# Reshaping a nanobody against a Nocardioidaceae immunity protein

A tryptophan sits in a loop of the target, beside a helix bearing leucine, isoleucine and valine, with charged side chains nearby. This site belongs to a contact-dependent growth inhibition system immunity protein from Nocardioidaceae, or possibly one domain of it. The binder is a 124-residue nanobody. Every structure and binding outcome here is a computer prediction, with nothing measured.

Target sequence: MARDRIQELPRKSLSQLEGDDWGDAPDGATPLIKKVHALRHKPVSDLSDEDLRLLLGQGEGLQWLVPIALERLELDPCASGDMAPGALREQVARVSAEYWQRHAAERTRLESVPGCDEE

Starting nanobody: QVQLQESGGGLVQAGGSLRLSCATSTHTFSRYTFAWFRQAPGKEREFVAVLSRDGIPADYANSVKNRFTISRDNAKNTVYLQMNSLKPEDTAVYYCAAEEGGNTLIFPRRYKNWGQGTQVTVSS

Predicted complex (target, then binder):
Amino acid sequence: MARDRIQELPRKSLSQLEGDDWGDAPDGATPLIKKVHALRHKPVSDLSDEDLRLLLGQGEGLQWLVPIALERLELDPCASGDMAPGALREQVARVSAEYWQRHAAERTRLESVPGCDEE
Amino acid sequence: QVQLQESGGGLVQAGGSLRLSCATSTHTFSRYTFAWFRQAPGKEREFVAVLSRDGIPADYANSVKNRFTISRDNAKNTVYLQMNSLKPEDTAVYYCAAEEGGNTLIFPRRYKNWGQGTQVTVSS
Repeated sequence: MARDRIQELPRKSLSQLEGDDWGDAPDGATPLIKKVHALRHKPVSDLSDEDLRLLLGQGEGLQWLVPIALERLELDPCASGDMAPGALREQVARVSAEYWQRHAAERTRLESVPGCDEE
Repeated sequence: QVQLQESGGGLVQAGGSLRLSCATSTHTFSRYTFAWFRQAPGKEREFVAVLSRDGIPADYANSVKNRFTISRDNAKNTVYLQMNSLKPEDTAVYYCAAEEGGNTLIFPRRYKNWGQGTQVTVSS
């Protein structure tokens, strides 16, 4: 397949891909802080739609996670995780302007994903 | 590149209240996530509260929940932190932070724009 030459990124976590292991969340951390620390150790291929929404909302791992989220949205524009339909697309759209300046092709991909209310 | 300036810190007795203000220089106020962090001596800067870009309070640290309220006045380009029922463990330098992009950013590493901080001291 043409995709056989893609690196084995799906088996690695953000901690591994970035070379930056945050370790465990601090004692007394909020549930959101604890969740982000845990998700940074989860292989990126195993991240659910909600995991992606949460990490993207925190601006974490954009170069690795935006392409994955776009693939999910291209299959299901209504992907939501635990939120309302379309929540993943909304979160991807809120990624920083700095990221989009460096990734114009991915911005075009996002713009081509129909809205969740569209048929 | 937004400038932030905190004010309203000071010395207060436990059980008291303070209101911190964070004046901002941006006219594109709604393009930023705003948050308050604090740093006690010898500790890392820790999350306190965050507003969504829509100006809705989005999250609070467990230690301040139900005592602190984050808010925003778009007409004055100012973010506030109302601190009630203050405790000695709330003693810290409080920082306002702003960042474009993302949503409800709770980690200090994500913020490029910081105020200089305002000291809050709560005596027992």

Residues are numbered sequentially along each chain, without an antibody scheme. Each step mutates the working design, the best so far. Mutations are always the binder's and lie in its CDR3 loop unless noted.

## N103K and R110S

Q: Binder Asn103 shares a backbone hydrogen bond with target Gly57, while Arg110 bonds to the target's Gly59 backbone and pairs with Glu60. What happens with lysine at 103 and serine at 110?

A: The pair is predicted to diminish binding and is dropped. The model finds no reliable placement. Serine cannot replace the salt bridge, but either mutation could be responsible.

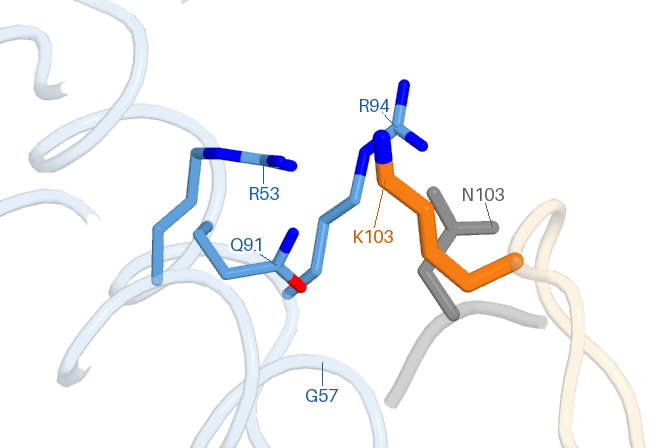
N103K near target Arg53, Gly57, Gln91 and Arg94, with the old side chain gray, the new one orange and target residues blue. Dashes in these pictures mark polar contacts in a single prediction; the description keeps to bonds found in a majority of the models.

## G101R

Q: Binder Gly101 only grazes target Arg94 and Ser96. How does arginine fare here?

A: The calculation disfavors it, so glycine stays. No dependable pose emerges. A positive charge near target Arg94 may be repelled, or the loop may need glycine's flexibility.

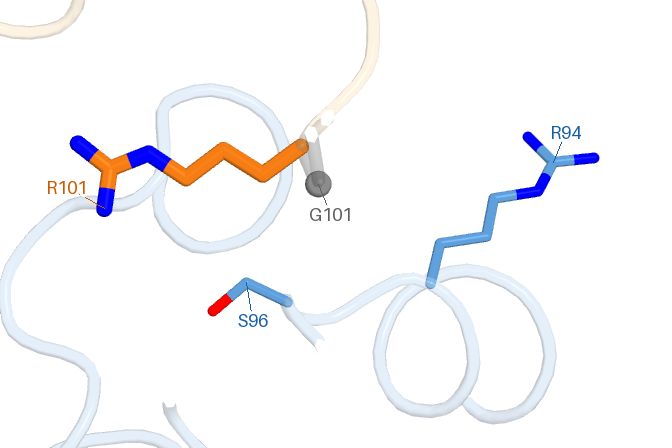
G101R beside target Arg94 and Ser96.

## L105G

Q: Binder Leu105 rests against target Gln58. What follows from trimming it to glycine?

A: This is predicted to be harmful, and leucine remains. The binder's position becomes uncertain, perhaps because glycine both removes a contact surface and loosens the loop.

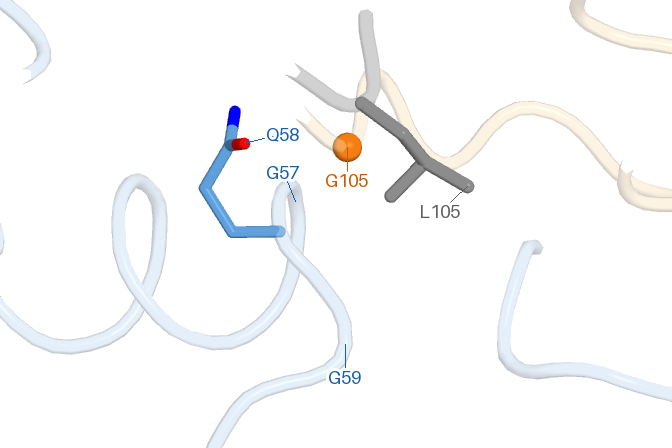
L105G with target Gly57, Gln58 and Gly59.

## T104V

Q: Binder Thr104 hydrogen bonds to target Gln58 through its backbone. What if valine replaces it, trading a hydroxyl for a methyl?

A: The mutation is predicted to boost binding and joins the working design. The backbone bond persists, and binder Phe107 gains contact with target Gln58. The hydroxyl has no evident partner, so losing it may let the loop settle more comfortably.

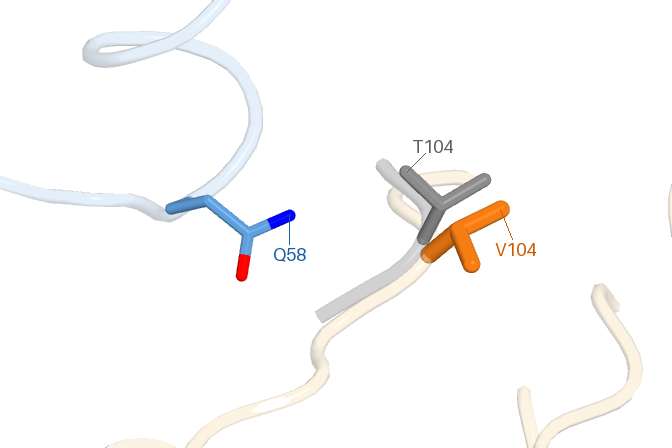
T104V next to target Gln58.

## R110W

Q: Binder Arg110 now lies along target Gln58 and Gly59 and forms a salt bridge with Glu60. What does tryptophan do in its place?

A: It is strongly disfavored by the calculation, and arginine stays. The complex has no trustworthy arrangement. A rigid, neutral ring cannot pair with the target's glutamate and may also crowd its loop.

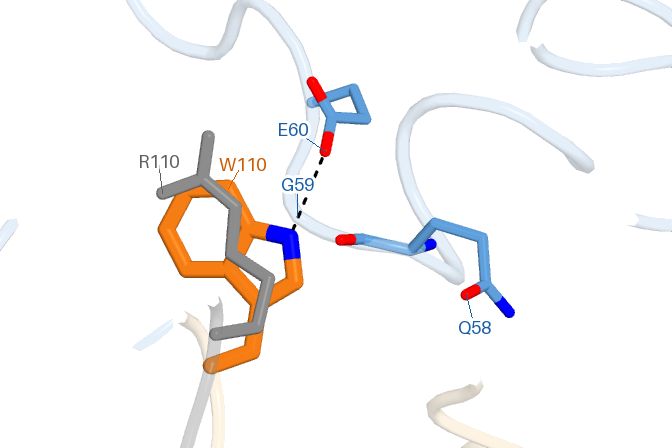
R110W facing target Gln58, Gly59 and Glu60.

## L105Y

Q: Binder Leu105 still leans on target Gln58. How does tyrosine compare?

A: Tyrosine is predicted to be helpful and is carried forward. It covers target Gly57 as well as Gln58, although binder Phe107 loses its Gln58 contact. A glycine leaves the backbone accessible, and a flat ring probably suits that surface.

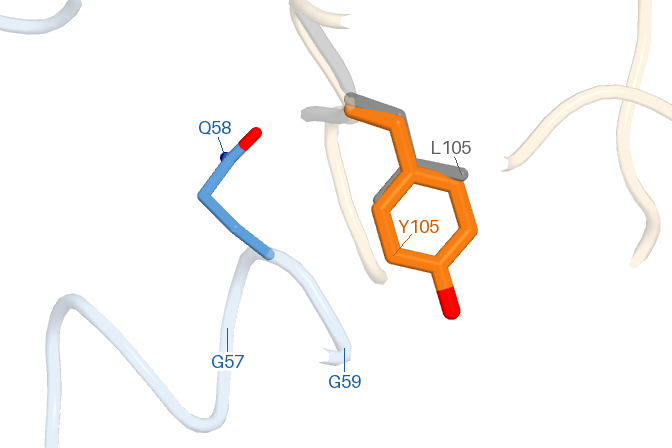
L105Y alongside target Gly57, Gln58 and Gly59.

## V104T and Y105D

Q: Binder Val104 makes a backbone bond to target Gln58, and Tyr105 covers Gly57 and Gln58. What comes of restoring threonine at 104 and putting aspartate at 105?

A: Predicted binding diminishes sharply, and both are discarded. The model cannot place this variant with confidence. Threonine has already fared worse than valine, while aspartate gives up the ring and adds a negative charge near target Glu60. Their shares cannot be separated.

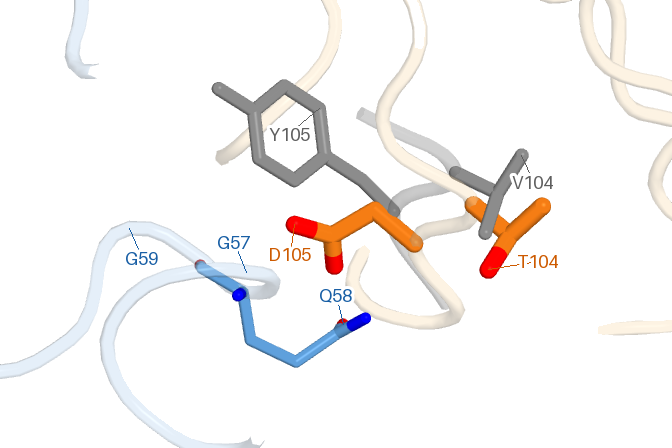
V104T and Y105D, laid onto the earlier design's pose, near target Gly57, Gln58 and Gly59.

## I106L and F107Y

Q: Binder Ile106 touches target Leu32, Ile33 and Gln58, also bonding to Gln58 through its backbone. Phe107 nestles among target Trp22, Ile33, Val36 and His37. How do leucine and tyrosine fare in their respective places?

A: Together they are predicted to be harmful and are set aside. Leu106 keeps the other contacts but loses the packing against target Gln58. Tyr107 retains its neighbors and adds a hydrogen bond to target His37. That bond may not repay the cost of putting a hydroxyl in greasy surroundings, though neither mutation is isolated.

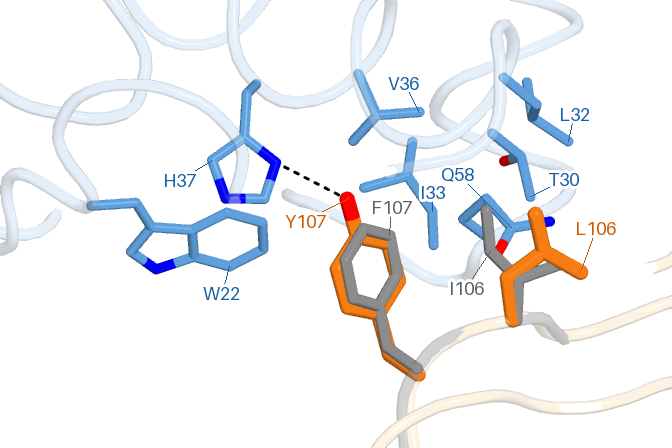
I106L and F107Y among target Trp22, Thr30, Leu32, Ile33, Val36, His37 and Gln58.

## G102E

Q: Binder Gly102 has no lasting contact with the target. What does glutamate do here?

A: The calculation favors it, and it enters the working design. Glu102 lies against target Arg94 and forms a salt bridge with it. The likely gain comes from meeting a positive charge with a negative one at a previously idle position.

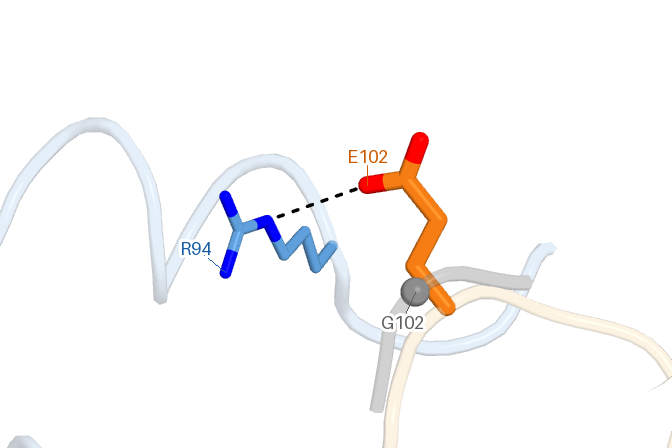
G102E with target Arg94.

## R110K

Q: Binder Arg110 contacts target Gln58 and Gly59, bonds to the Gly59 backbone and pairs with Glu60. What changes with lysine?

A: The swap is predicted to be harmless but no improvement, so arginine stays. Lysine keeps the hydrogen bond and salt bridge, while its packing shifts to target Glu60. A positive charge on a long, flexible arm seems to be what counts.

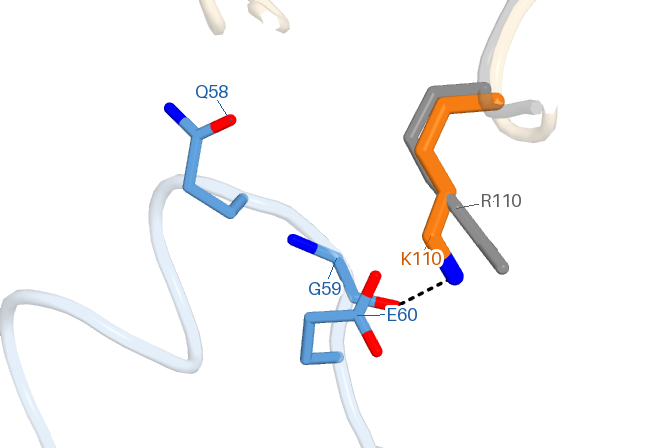
R110K beside target Gln58, Gly59 and Glu60.

## V104A

Q: Binder Val104 engages target Gln58 through a backbone hydrogen bond. What if it shrinks to alanine?

A: The calculation is about indifferent, and valine is retained. Alanine makes the same bond. Valine's advantage over threonine therefore probably owes more to the missing hydroxyl than to extra packing.

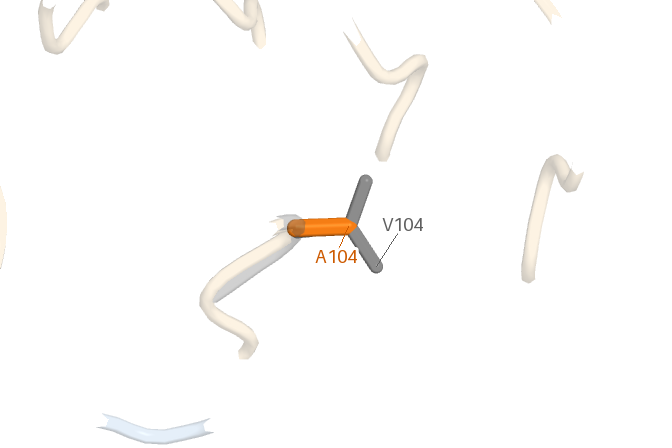
V104A, with no target residue close enough to be drawn.

## A58V and I106L

Q: Binder Ala58, in CDR2, has no stable target contact. Ile106 meets target Leu32, Ile33 and Gln58. What results from valine at 58 together with leucine at 106?

A: This combination is predicted to boost binding, and both mutations are kept. Binder Val58 still makes no regular contact. Leu106 holds target Leu32 and Ile33 and the backbone bond to Gln58, but stops packing there. Binder Glu102 loses its packing against target Arg94 while keeping the salt bridge. These contacts do not explain the gain, and neither mutation can claim it alone. Leucine's acceptability here does cast suspicion on F107Y in the earlier pair.

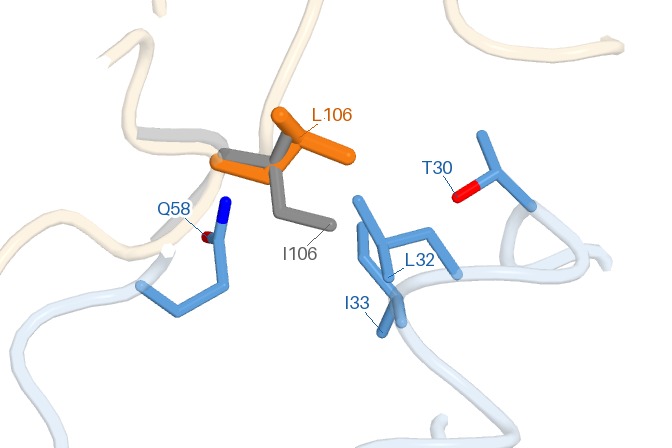
I106L near target Thr30, Leu32, Ile33 and Gln58.

## R109T

Q: Binder Arg109 lies against target Trp22 and forms salt bridges with Glu18, Asp20 and Glu60, close to the like-charged Arg40. How does threonine fare?

A: It is disfavored by the calculation, so arginine remains. Thr109 makes no consistent target contact, though binder Asp59 newly touches target Thr30. Losing the acidic partners and the tryptophan apparently outweighs any relief from target Arg40.

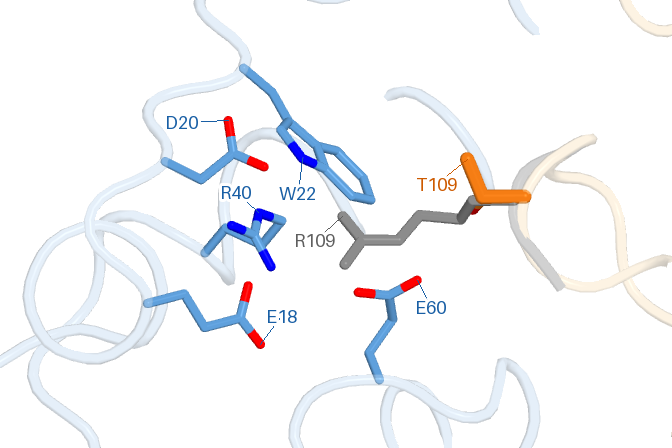
R109T amid target Glu18, Asp20, Trp22, Arg40 and Glu60.

## Y105S and R110T

Q: Binder Tyr105 covers target Gly57 and Gln58, and Arg110 runs along Gln58 and Gly59 to pair with Glu60. What happens with serine at 105 and threonine at 110?

A: The pair is predicted to be very harmful and is rejected. No convincing pose is found. The ring and the charge both disappear from the same target loop, and either loss, or both, could explain the result.

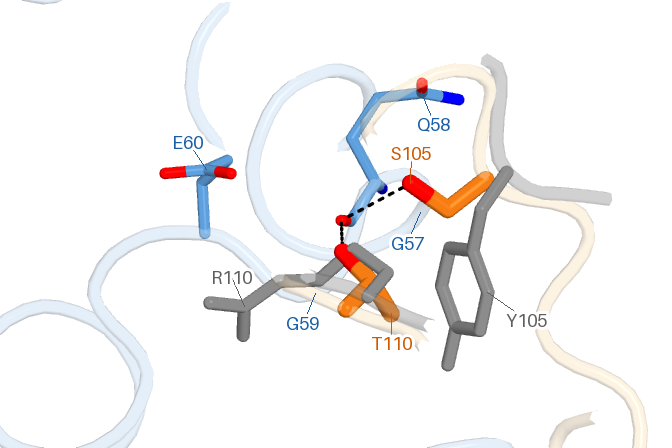
Y105S and R110T by target Gly57, Gln58, Gly59 and Glu60.

## N103T and F107Y

Q: Binder Asn103 now touches target Gly57 and hydrogen bonds to Gln91 and the Arg94 backbone. Phe107 sits among target Trp22, Ile33, Val36 and His37. What follows from threonine at 103 and tyrosine at 107?

A: The calculation heavily disfavors this variant, leaving the working design unchanged. Its placement is unresolved. Threonine may be too short to reproduce asparagine's bonds, and tyrosine again brings a hydroxyl into a largely nonpolar patch. The blame cannot be apportioned.

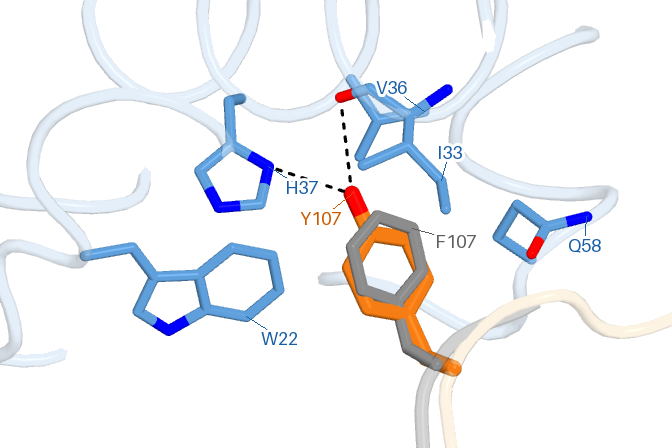
F107Y with target Trp22, Ile33, Val36, His37 and Gln58.

## Y105P

Q: Binder Tyr105 lies across target Gly57 and Gln58. What does proline do there?

A: Proline is predicted to diminish binding, and tyrosine stays. Pro105 merely brushes target Gln58. With glycine also falling short, lost coverage is a plausible common cause, though proline may distort the backbone too.

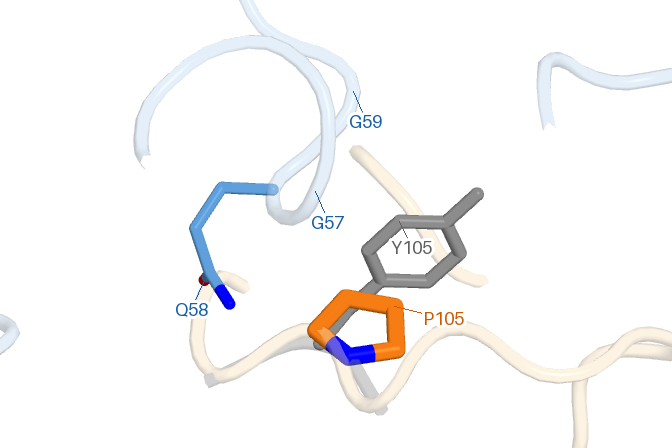
Y105P next to target Gly57, Gln58 and Gly59.

## F107L

Q: Binder Phe107 contacts target Trp22, Ile33, Val36 and His37. How does leucine, also hydrophobic, compare?

A: The mutation is predicted to be harmful, so phenylalanine is kept. Leucine reaches target Trp22 and Ile33 but misses Val36 and His37, and binder Arg109 loses its salt bridge to target Glu18. The smaller side chain probably underfills this patch.

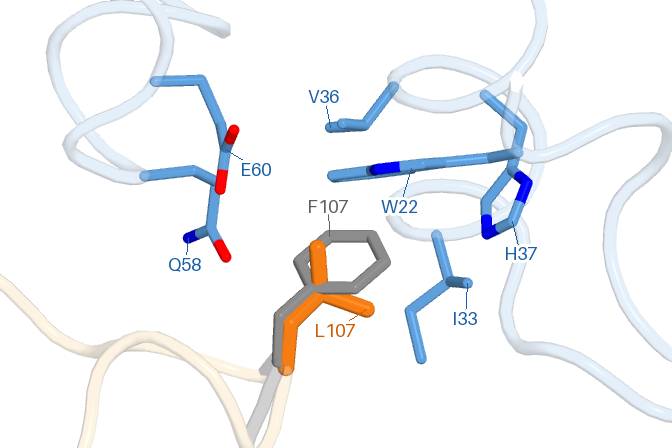
F107L among target Trp22, Ile33, Val36, His37, Gln58 and Glu60.

## The resulting design

The best design carries A58V, G102E, T104V, L105Y and I106L. The calculation favors it far above the starting nanobody and models its interface with confidence.

Final sequence: QVQLQESGGGLVQAGGSLRLSCATSTHTFSRYTFAWFRQAPGKEREFVAVLSRDGIPVDYANSVKNRFTISRDNAKNTVYLQMNSLKPEDTAVYYCAAEEGENVYLFPRRYKNWGQGTQVTVSS

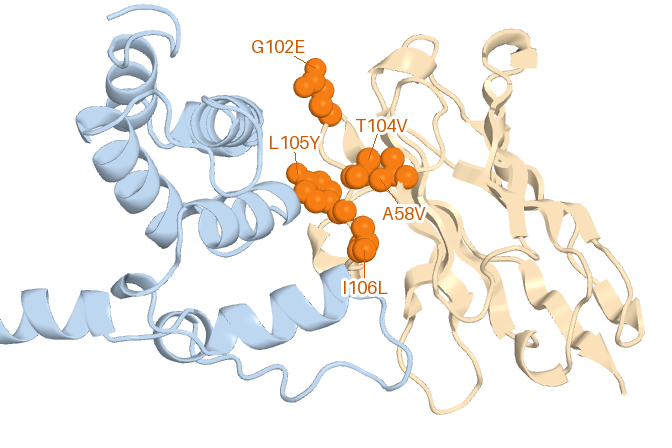
The whole final complex, with the target pale blue, the binder pale orange and side chains that differ from the start as orange spheres.

## What this target wants from a binder

The predictions favor a CDR3 loop with a hydrophobic center. Binder Phe107 spans target Trp22, Ile33, Val36 and His37, while Leu106 meets Leu32 and Ile33. The binder's framework Phe47, never varied, adds contact with target Thr30 and Ile33.

Along target Gly57 and Gln58, they favor a broad ring at binder position 105 and a small nonpolar residue at 104, with backbone hydrogen bonds from 104 and 106 to Gln58. Binder Asn103 bonds to target Gln91 and Arg94, though it is never mutated alone.

Around this center, the predictions favor complementary charges: binder Glu102 for target Arg94, Arg109 for the acidic Glu18, Asp20 and Glu60, and arginine or lysine at 110 for Glu60. Binder Lys112 pairs with target Glu98 but is untested.

The calculation disfavors arginine at binder position 101, threonine at 104, glycine or proline at 105, leucine at 107, and giving up the positive charge at 109 or 110. Tyrosine at 107 is also suspect, although it appears only alongside other mutations.